# Mutating a minibinder against a Chryseobacterium lipocalin-like protein

A glycine, flanked by threonine and valine, sits in a loop of this site, where its lack of a side chain lets a partner approach the backbone closely. It belongs to our target, a lipocalin-like domain-containing protein from Chryseobacterium. All structures and outcomes here are a model's predictions, plausible but untested by experiment.

Target: MKKTAILTALSLTATLLTTSCSGNNDDENTTTNQQPATTQYFHPPTWIQGTWGVTNGTTSNKLYKFTADDFILLVTGVSEQSMTGTIKSSPNGGSVDETSNNGTQYNFTVKYNITTTTQSFEFRKVSATQIQWKSNGTWFDLVKM

Starting binder, 94 residues: MSLADKIFKEIIKAEKKYGLDNKKFDEELKKIYKKYLKDLSPEELLKQAKELAKKVDEYYKNSDNKLQKELLKNIIINALLMFAIKKEAKLAKQ

Computed backbone of the complex, before any changes:
Amino acid sequence: MKKTAILTALSLTATLLTTSCSGNNDDENTTTNQQPATTQYFHPPTWIQGTWGVTNGTTSNKLYKFTADDFILLVTGVSEQSMTGTIKSSPNGGSVDETSNNGTQYNFTVKYNITTTTQSFEFRKVSATQIQWKSNGTWFDLVKM
Amino acid sequence: MSLADKIFKEIIKAEKKYGLDNKKFDEELKKIYKKYLKDLSPEELLKQAKELAKKVDEYYKNSDNKLQKELLKNIIINALLMFAIKKEAKLAKQ
């Protein structure tokens, strides 16, 4: 159901009214240095590192790239989008919640603080050259490219 | 005809002509985005992403090709979301 998260973007407009200032808090104070330049948002496990896409025999469509420290969207019609770079360039930053990171699953949610928009991603390992990506309740095969 | 209708019609025309995994489709999407999206606010971009996702779902509602549907939705939604975030970042600097 994670592409339904795009439909959740619908509700994000309403959420925008509430999270924009929640504020908790926490002012922590610590303040400081908040988005430190060294913050690493993504910790992709070795098995998912590489470029993944779909193929239909003679042609291919690249979708996702993982490095040791980043998740990169390969979006048709747009330049490559480093998600670390996108979060760092977003006003007030953002966060990544890696909800599963183990030898067979890598699942995470990206939130951008300025928009309250949330994107969720779910991946699971099939083999060294094949993973699956969940979209709208269905798992689709991605091959290593 | 709504803005989403105009954008969707051009996207589908390009997809039928070139296919999703074609460099010319990529180039056509860039032209479509430049034509329709450059003056939209971040909120309008997010609204268009939502409306276009619904149009993809309706267009493919009777299709057996779930992969094509989800690929096209993914392509459109991620592009417009990235445009919205980048435009918010630019506006925040002003």

Binder helix 2 lies against the target's Thr76 and Gly77, while helix 4 runs from its Phe140 to its Pro91. Mutations are always in the binder, and each candidate is compared with the template, the best design so far.

## E15Q/K30R/M82I

Glu15 in helix 1 has no steady target contact, Lys30 in helix 2 touches the target's Gly77, and Met82 in helix 4 meets its Gln81. The combination is predicted to improve binding and becomes the template.

The binder shifts, Arg30 and Ile82 both reach target Val78, and Arg30 hydrogen-bonds to its backbone. Gln15 stays uninvolved. Better coverage of this loop probably helps, though no mutation is isolated.

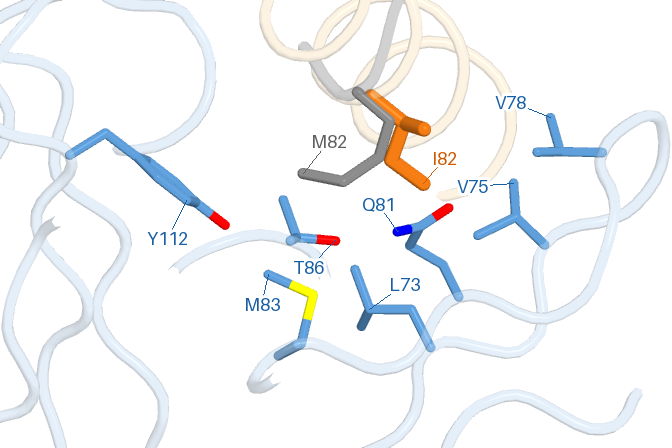
M82I, with the old side chain gray, the new one orange, and target residues including Val75, Val78 and Gln81 blue. In every panel, a dashed line is a polar contact in that particular model; the description keeps to bonds found in a majority of the models.

## R30W

Arg30 lies against the target's Gly77 and Val78, bonding to the latter's backbone. With tryptophan here, the candidate is expected to be a much weaker binder.

Trp30 finds no steady partner, and the displaced binder loses contacts through Asp21 and Leu29. The rigid ring probably fits poorly beside this loop.

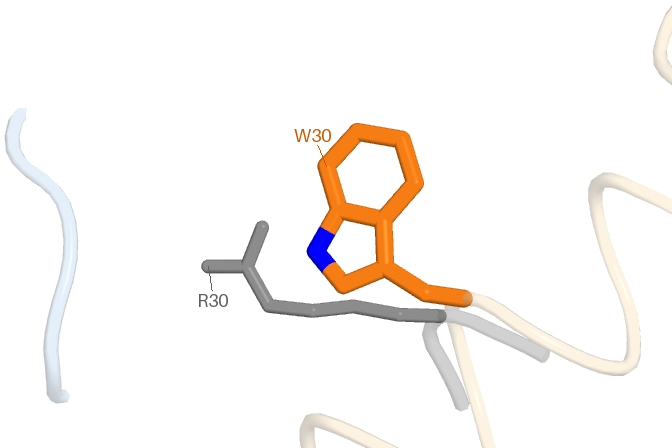
R30W, with the old binder laid onto the new pose and no target residue close enough to draw.

## L20E/R30A/E70H

Loop residue Leu20 grazes the target's Asn61 and Thr76, Arg30 holds its Gly77 and Val78, and Glu70 in helix 4 bonds to its Ser135 beside Phe140. These mutations are predicted to impair binding severely.

Glu20 meets target Lys3, Ala30 keeps only Gly77, and His70 retains the Ser135 bond. Binder Asp21 also leaves target Thr59 and Ser60. The losses may add up, but their shares are unknown.

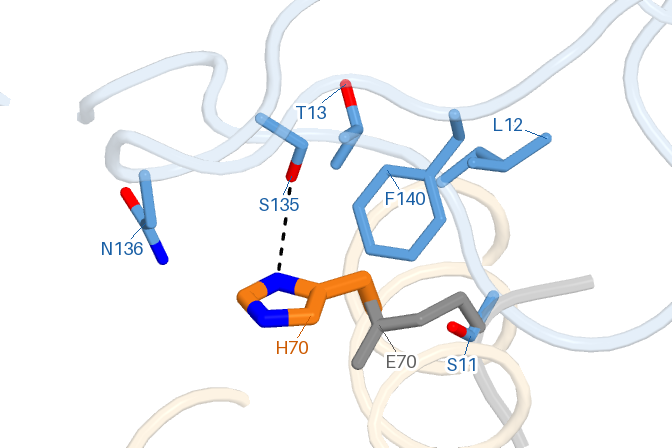
E70H beside target Ser135, Asn136 and Phe140.

## L71Y/I82L/E88D

Along helix 4, Leu71 touches the target's Val54 and Leu63, Ile82 its Val78 and Gln81, and Glu88 its Ile114. A far weaker binder is expected.

Tyr71 adds a hydrogen bond to target Thr76 and Asp88 reaches Pro91, but Leu82 loses Val78 and binder Asp21 releases Ser60. The new contacts apparently cannot offset the changed fit.

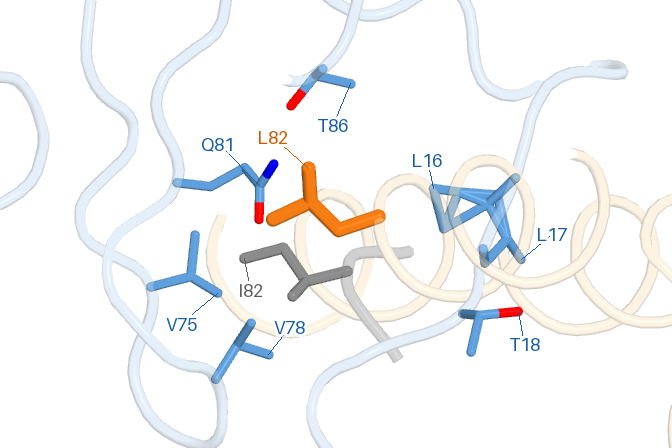
I82L near target Val75, Val78 and Gln81.

## N78M

Asn78, midway along helix 4, rests on the target's Val75 and hydrogen-bonds to its Gln119. Methionine is predicted to impair binding greatly.

Met78 touches more of the target, including Leu73 and Phe121, yet the hydrogen bond disappears and binder Ile82 slips off Val78. A compact polar group seems to suit this spot better than extra hydrophobic surface.

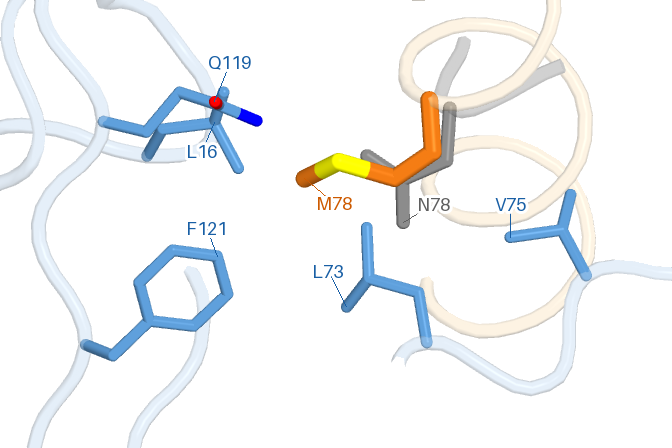
N78M among target Leu73, Val75, Gln119 and Phe121.

## Y33E/L71I/N74I

Tyr33 in helix 2 covers the target's Gly77. In helix 4, Leu71 meets its Val54 and Leu63, while Asn74 bonds to its Tyr64 beside Trp133. This candidate is expected to bind far more weakly.

No reliable pose emerges, so there are no new contacts to interpret. Isoleucine cannot replace the Asn74 side-chain hydrogen bond, which is one possible cause.

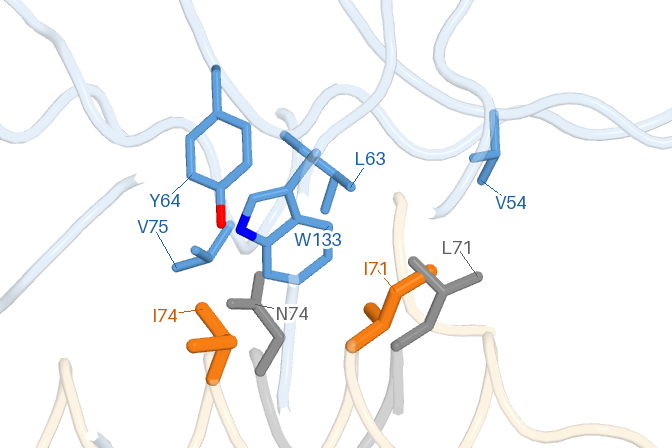
N74I and L71I near target Val54, Leu63, Tyr64 and Trp133.

## Y33F/I85M/A89S

Tyr33 touches the target's Gly77, while late in helix 4, Ile85 contacts its Thr86 and Tyr112, and Ala89 its Pro91. Together, the mutations are predicted to impair binding sharply.

Phe33 and Ser89 lack steady contacts, Met85 loses target Tyr112, and Arg30 drops its backbone bond. Even these modest substitutions appear to loosen two separate patches.

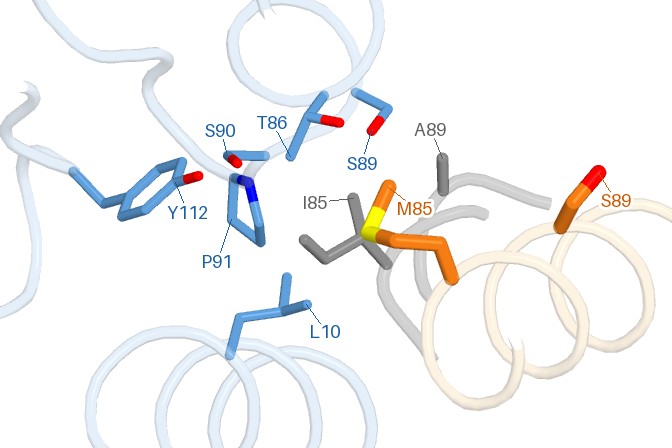
I85M and A89S near target Thr86, Pro91 and Tyr112.

## D21L/K73S/F83Q

Loop residue Asp21 lies along the target's Thr59 to Asn61, bonding to the Ser60 backbone. In helix 4, Lys73 brushes target Leu10 and Asn136, and Phe83 rests on Val78. The result is expected to be a much weaker binder.

Its placement is uncertain. Removing both a polar contact and an aromatic cover for the valine could explain that.

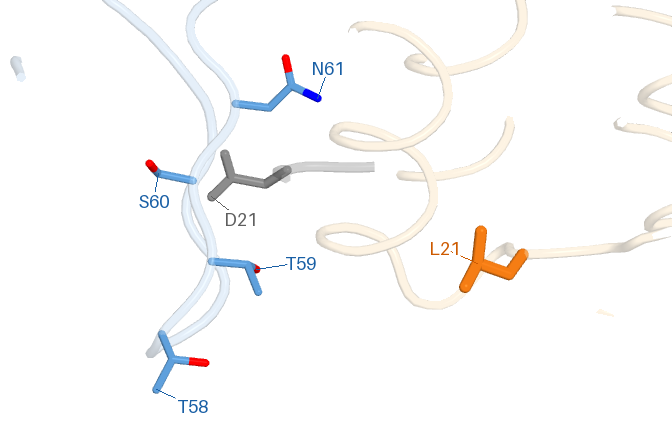
D21L laid onto the template's pose, beside target Thr59, Ser60 and Asn61.

## L20K

Leu20, in the loop before helix 2, only skims the target's Asn61 and Thr76. Lysine is predicted to improve binding, and the template takes it on.

Lys20 just grazes target Thr59. As the binder shifts, Asn22 takes over the Ser60 backbone bond from Asp21. Lysine may suit this polar edge, but the contacts do not clearly explain the gain.

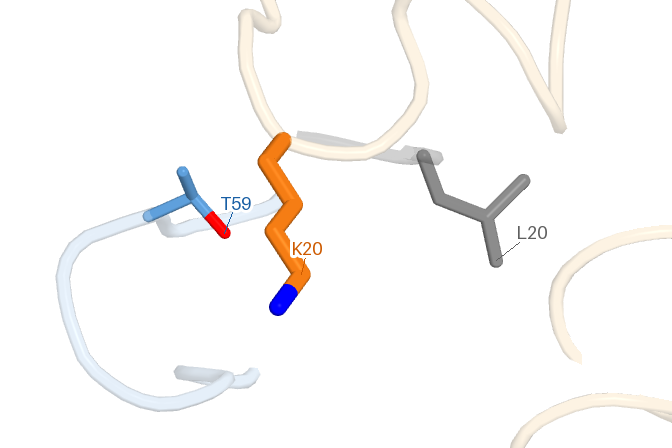
L20K near target Thr59, with the old binder laid onto the new pose.

## N22E/E88A/A89I

Asn22, at the start of helix 2, bonds to the target's Ser60 backbone. In helix 4, Glu88 touches target Ile114, and Ala89 lightly meets Ser89 and Pro91. This candidate is expected to be a stronger binder and is the new template.

Glu22 hydrogen-bonds to target Ser60 and the Lys62 backbone. Ala88 keeps Ile114, while Ile89 nestles against Ser90, Pro91 and Ile114. Either the polar anchoring or the hydrophobic packing could be responsible.

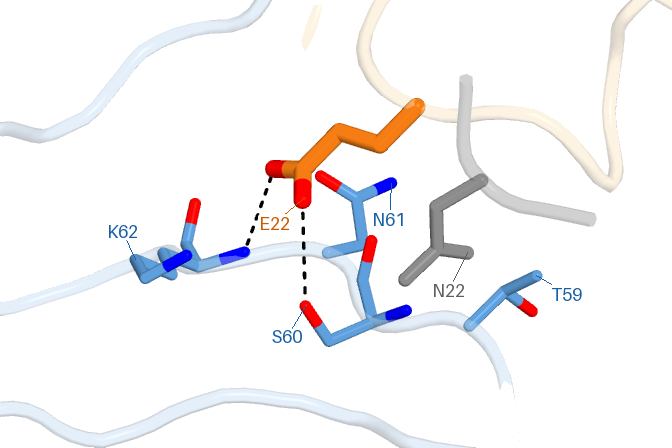
N22E beside target Ser60, Asn61 and Lys62.

## Y33H/K66Y/F83H

Tyr33 sits on the target's Gly77, Lys66 in helix 4 on its Phe140, and Phe83 on its Val78. The swaps are predicted to impair binding substantially.

The model cannot place this binder reliably. Smaller, more polar histidine rings may cover the glycine loop poorly, though Tyr66 could also contribute.

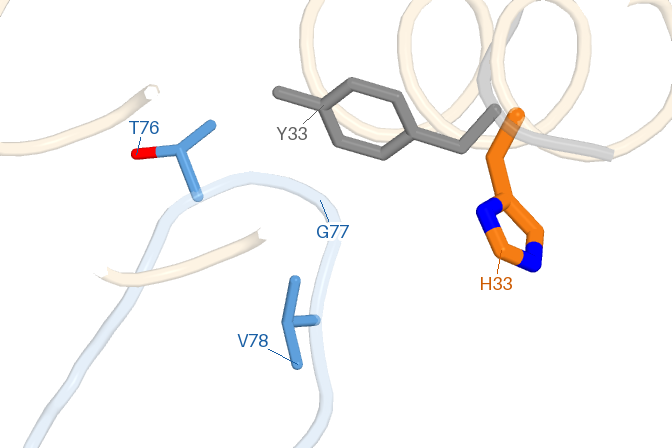
Y33H laid onto the template's pose, near target Thr76, Gly77 and Val78.

## D57K/N78I/I82Q

Asp57 in helix 3 has no steady partner. Asn78 bonds to the target's Gln119 beside Val75, and Ile82 touches its Val75, Val78 and Gln81. Expect a far weaker binder.

There is no dependable pose. A likely problem is reversed chemistry, with a hydrophobe replacing the hydrogen-bonding asparagine and an amide facing the valines.

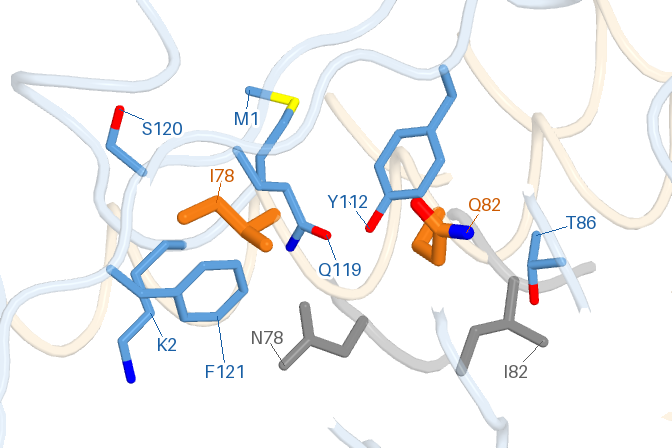
I82Q and N78I laid onto the template's pose, with target Thr86, Tyr112, Gln119 and Phe121.

## K73R

Lys73 in helix 4 makes no lasting target contact. Arginine is predicted to leave binding essentially unchanged, so the template stays.

Arg73 only brushes the target's Thr13 and Asn136, and binder Glu22 loses some packing against Ser60. Keeping the charge at a peripheral position probably changes little.

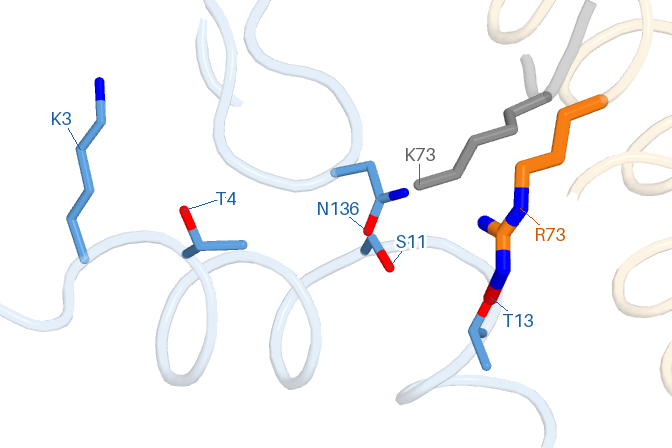
K73R near target Thr13 and Asn136.

## D57E/K86S/A92I

Asp57 has no stable target contact. Toward the end of helix 4, Lys86 hydrogen-bonds to the target's Gln81, and Ala92 grazes its Pro91 and Ile114. Binding is predicted to be heavily impaired.

No trustworthy pose is found. Serine is probably too short to reach Gln81, and Ile92 may crowd the proline.

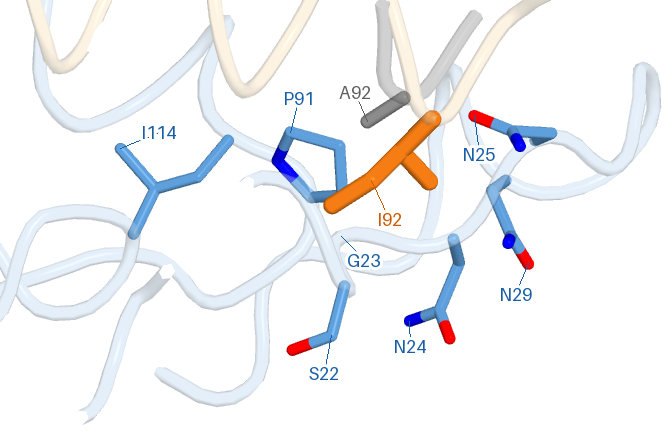
A92I laid onto the template's pose, near target Pro91 and Ile114.

## R30S/I77V/A92S

Arg30 holds the target's Gly77 and Val78, Ile77 in helix 4 touches its Leu7, and Ala92 skims its Pro91 and Ile114. The candidate is expected to bind about as well as the template, which is retained.

Ser30 keeps only Gly77, Val77 loses Leu7, and Ser92 meets Pro91. Binder Tyr33 now reaches target Val78, perhaps compensating. The Arg30 hydrogen bond thus looks dispensable here.

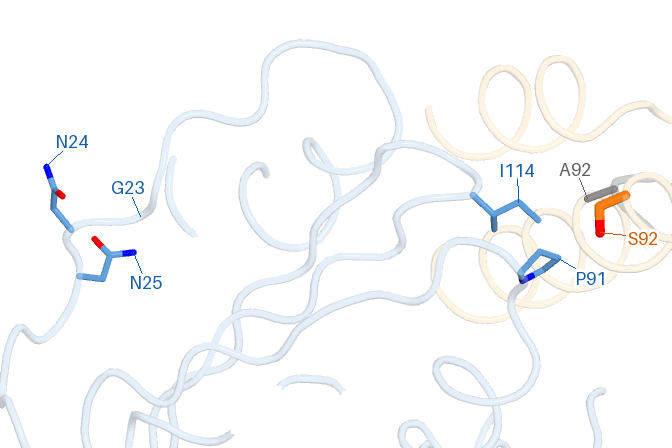
A92S beside target Pro91 and Ile114.

## A88V

Ala88 rests against the target's Ile114. Valine is predicted to impair binding.

Val88 adds target Ile6 and Leu10, and Glu22 gains a salt bridge to Lys62. However, binder Leu46, Lys66 and Glu70 lose packing on Thr117, Phe140 and Ser135, respectively. The branched side chain may nudge the binder out of its preferred position.

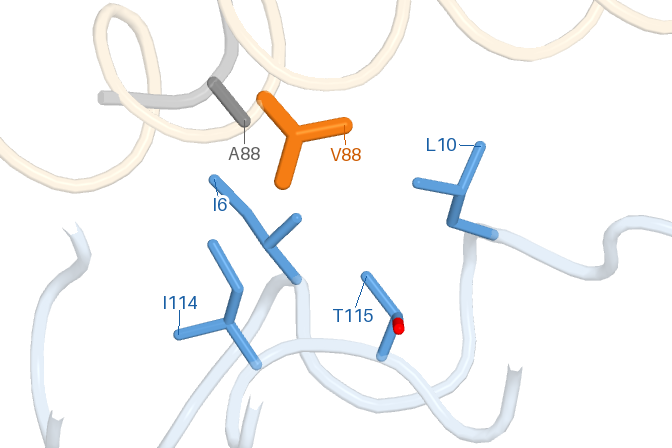
A88V among target Ile6, Leu10, Ile114 and Thr115.

## The resulting design

The best design carries E15Q/L20K/N22E/K30R/M82I/E88A/A89I. It is expected to be a much stronger binder than the start, and its interface is modelled confidently.

Final sequence: MSLADKIFKEIIKAQKKYGKDEKKFDEELRKIYKKYLKDLSPEELLKQAKELAKKVDEYYKNSDNKLQKELLKNIIINALLIFAIKKAIKLAKQ

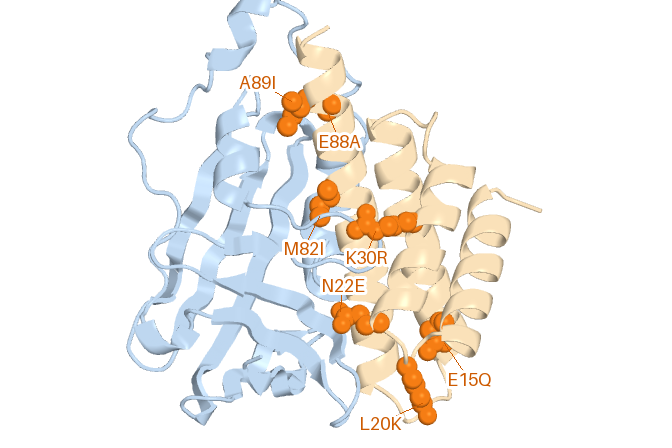
The final complex, with the target pale blue, the binder pale orange, and side chains that differ from the start as orange spheres.

## What this target wants

The predictions favor a helix 4 that mixes hydrogen bonds with hydrophobic packing. Binder Asn78 bonding to target Gln119 has the most direct support. Glu70, Asn74 and Lys86 supply bonds to target Ser135, Tyr64 and Gln81. Hydrophobic Leu71, Ile82, Phe83, Ile85 and Ile89 cover target Leu63, Val75, Val78, Tyr112 and Pro91.

On helix 2, they favor Glu22 at the target's Ser60 to Lys62 stretch, and Tyr33 with arginine or serine at position 30 against its glycine loop. Lysine is preferred to leucine at nearby position 20. Many of these preferences come from combined mutations and remain tentative.

The clearest things to avoid are tryptophan at binder position 30, methionine at 78 and valine at 88. The last two touch more of the target, yet are predicted to weaken binding, probably because they disturb contacts already in place.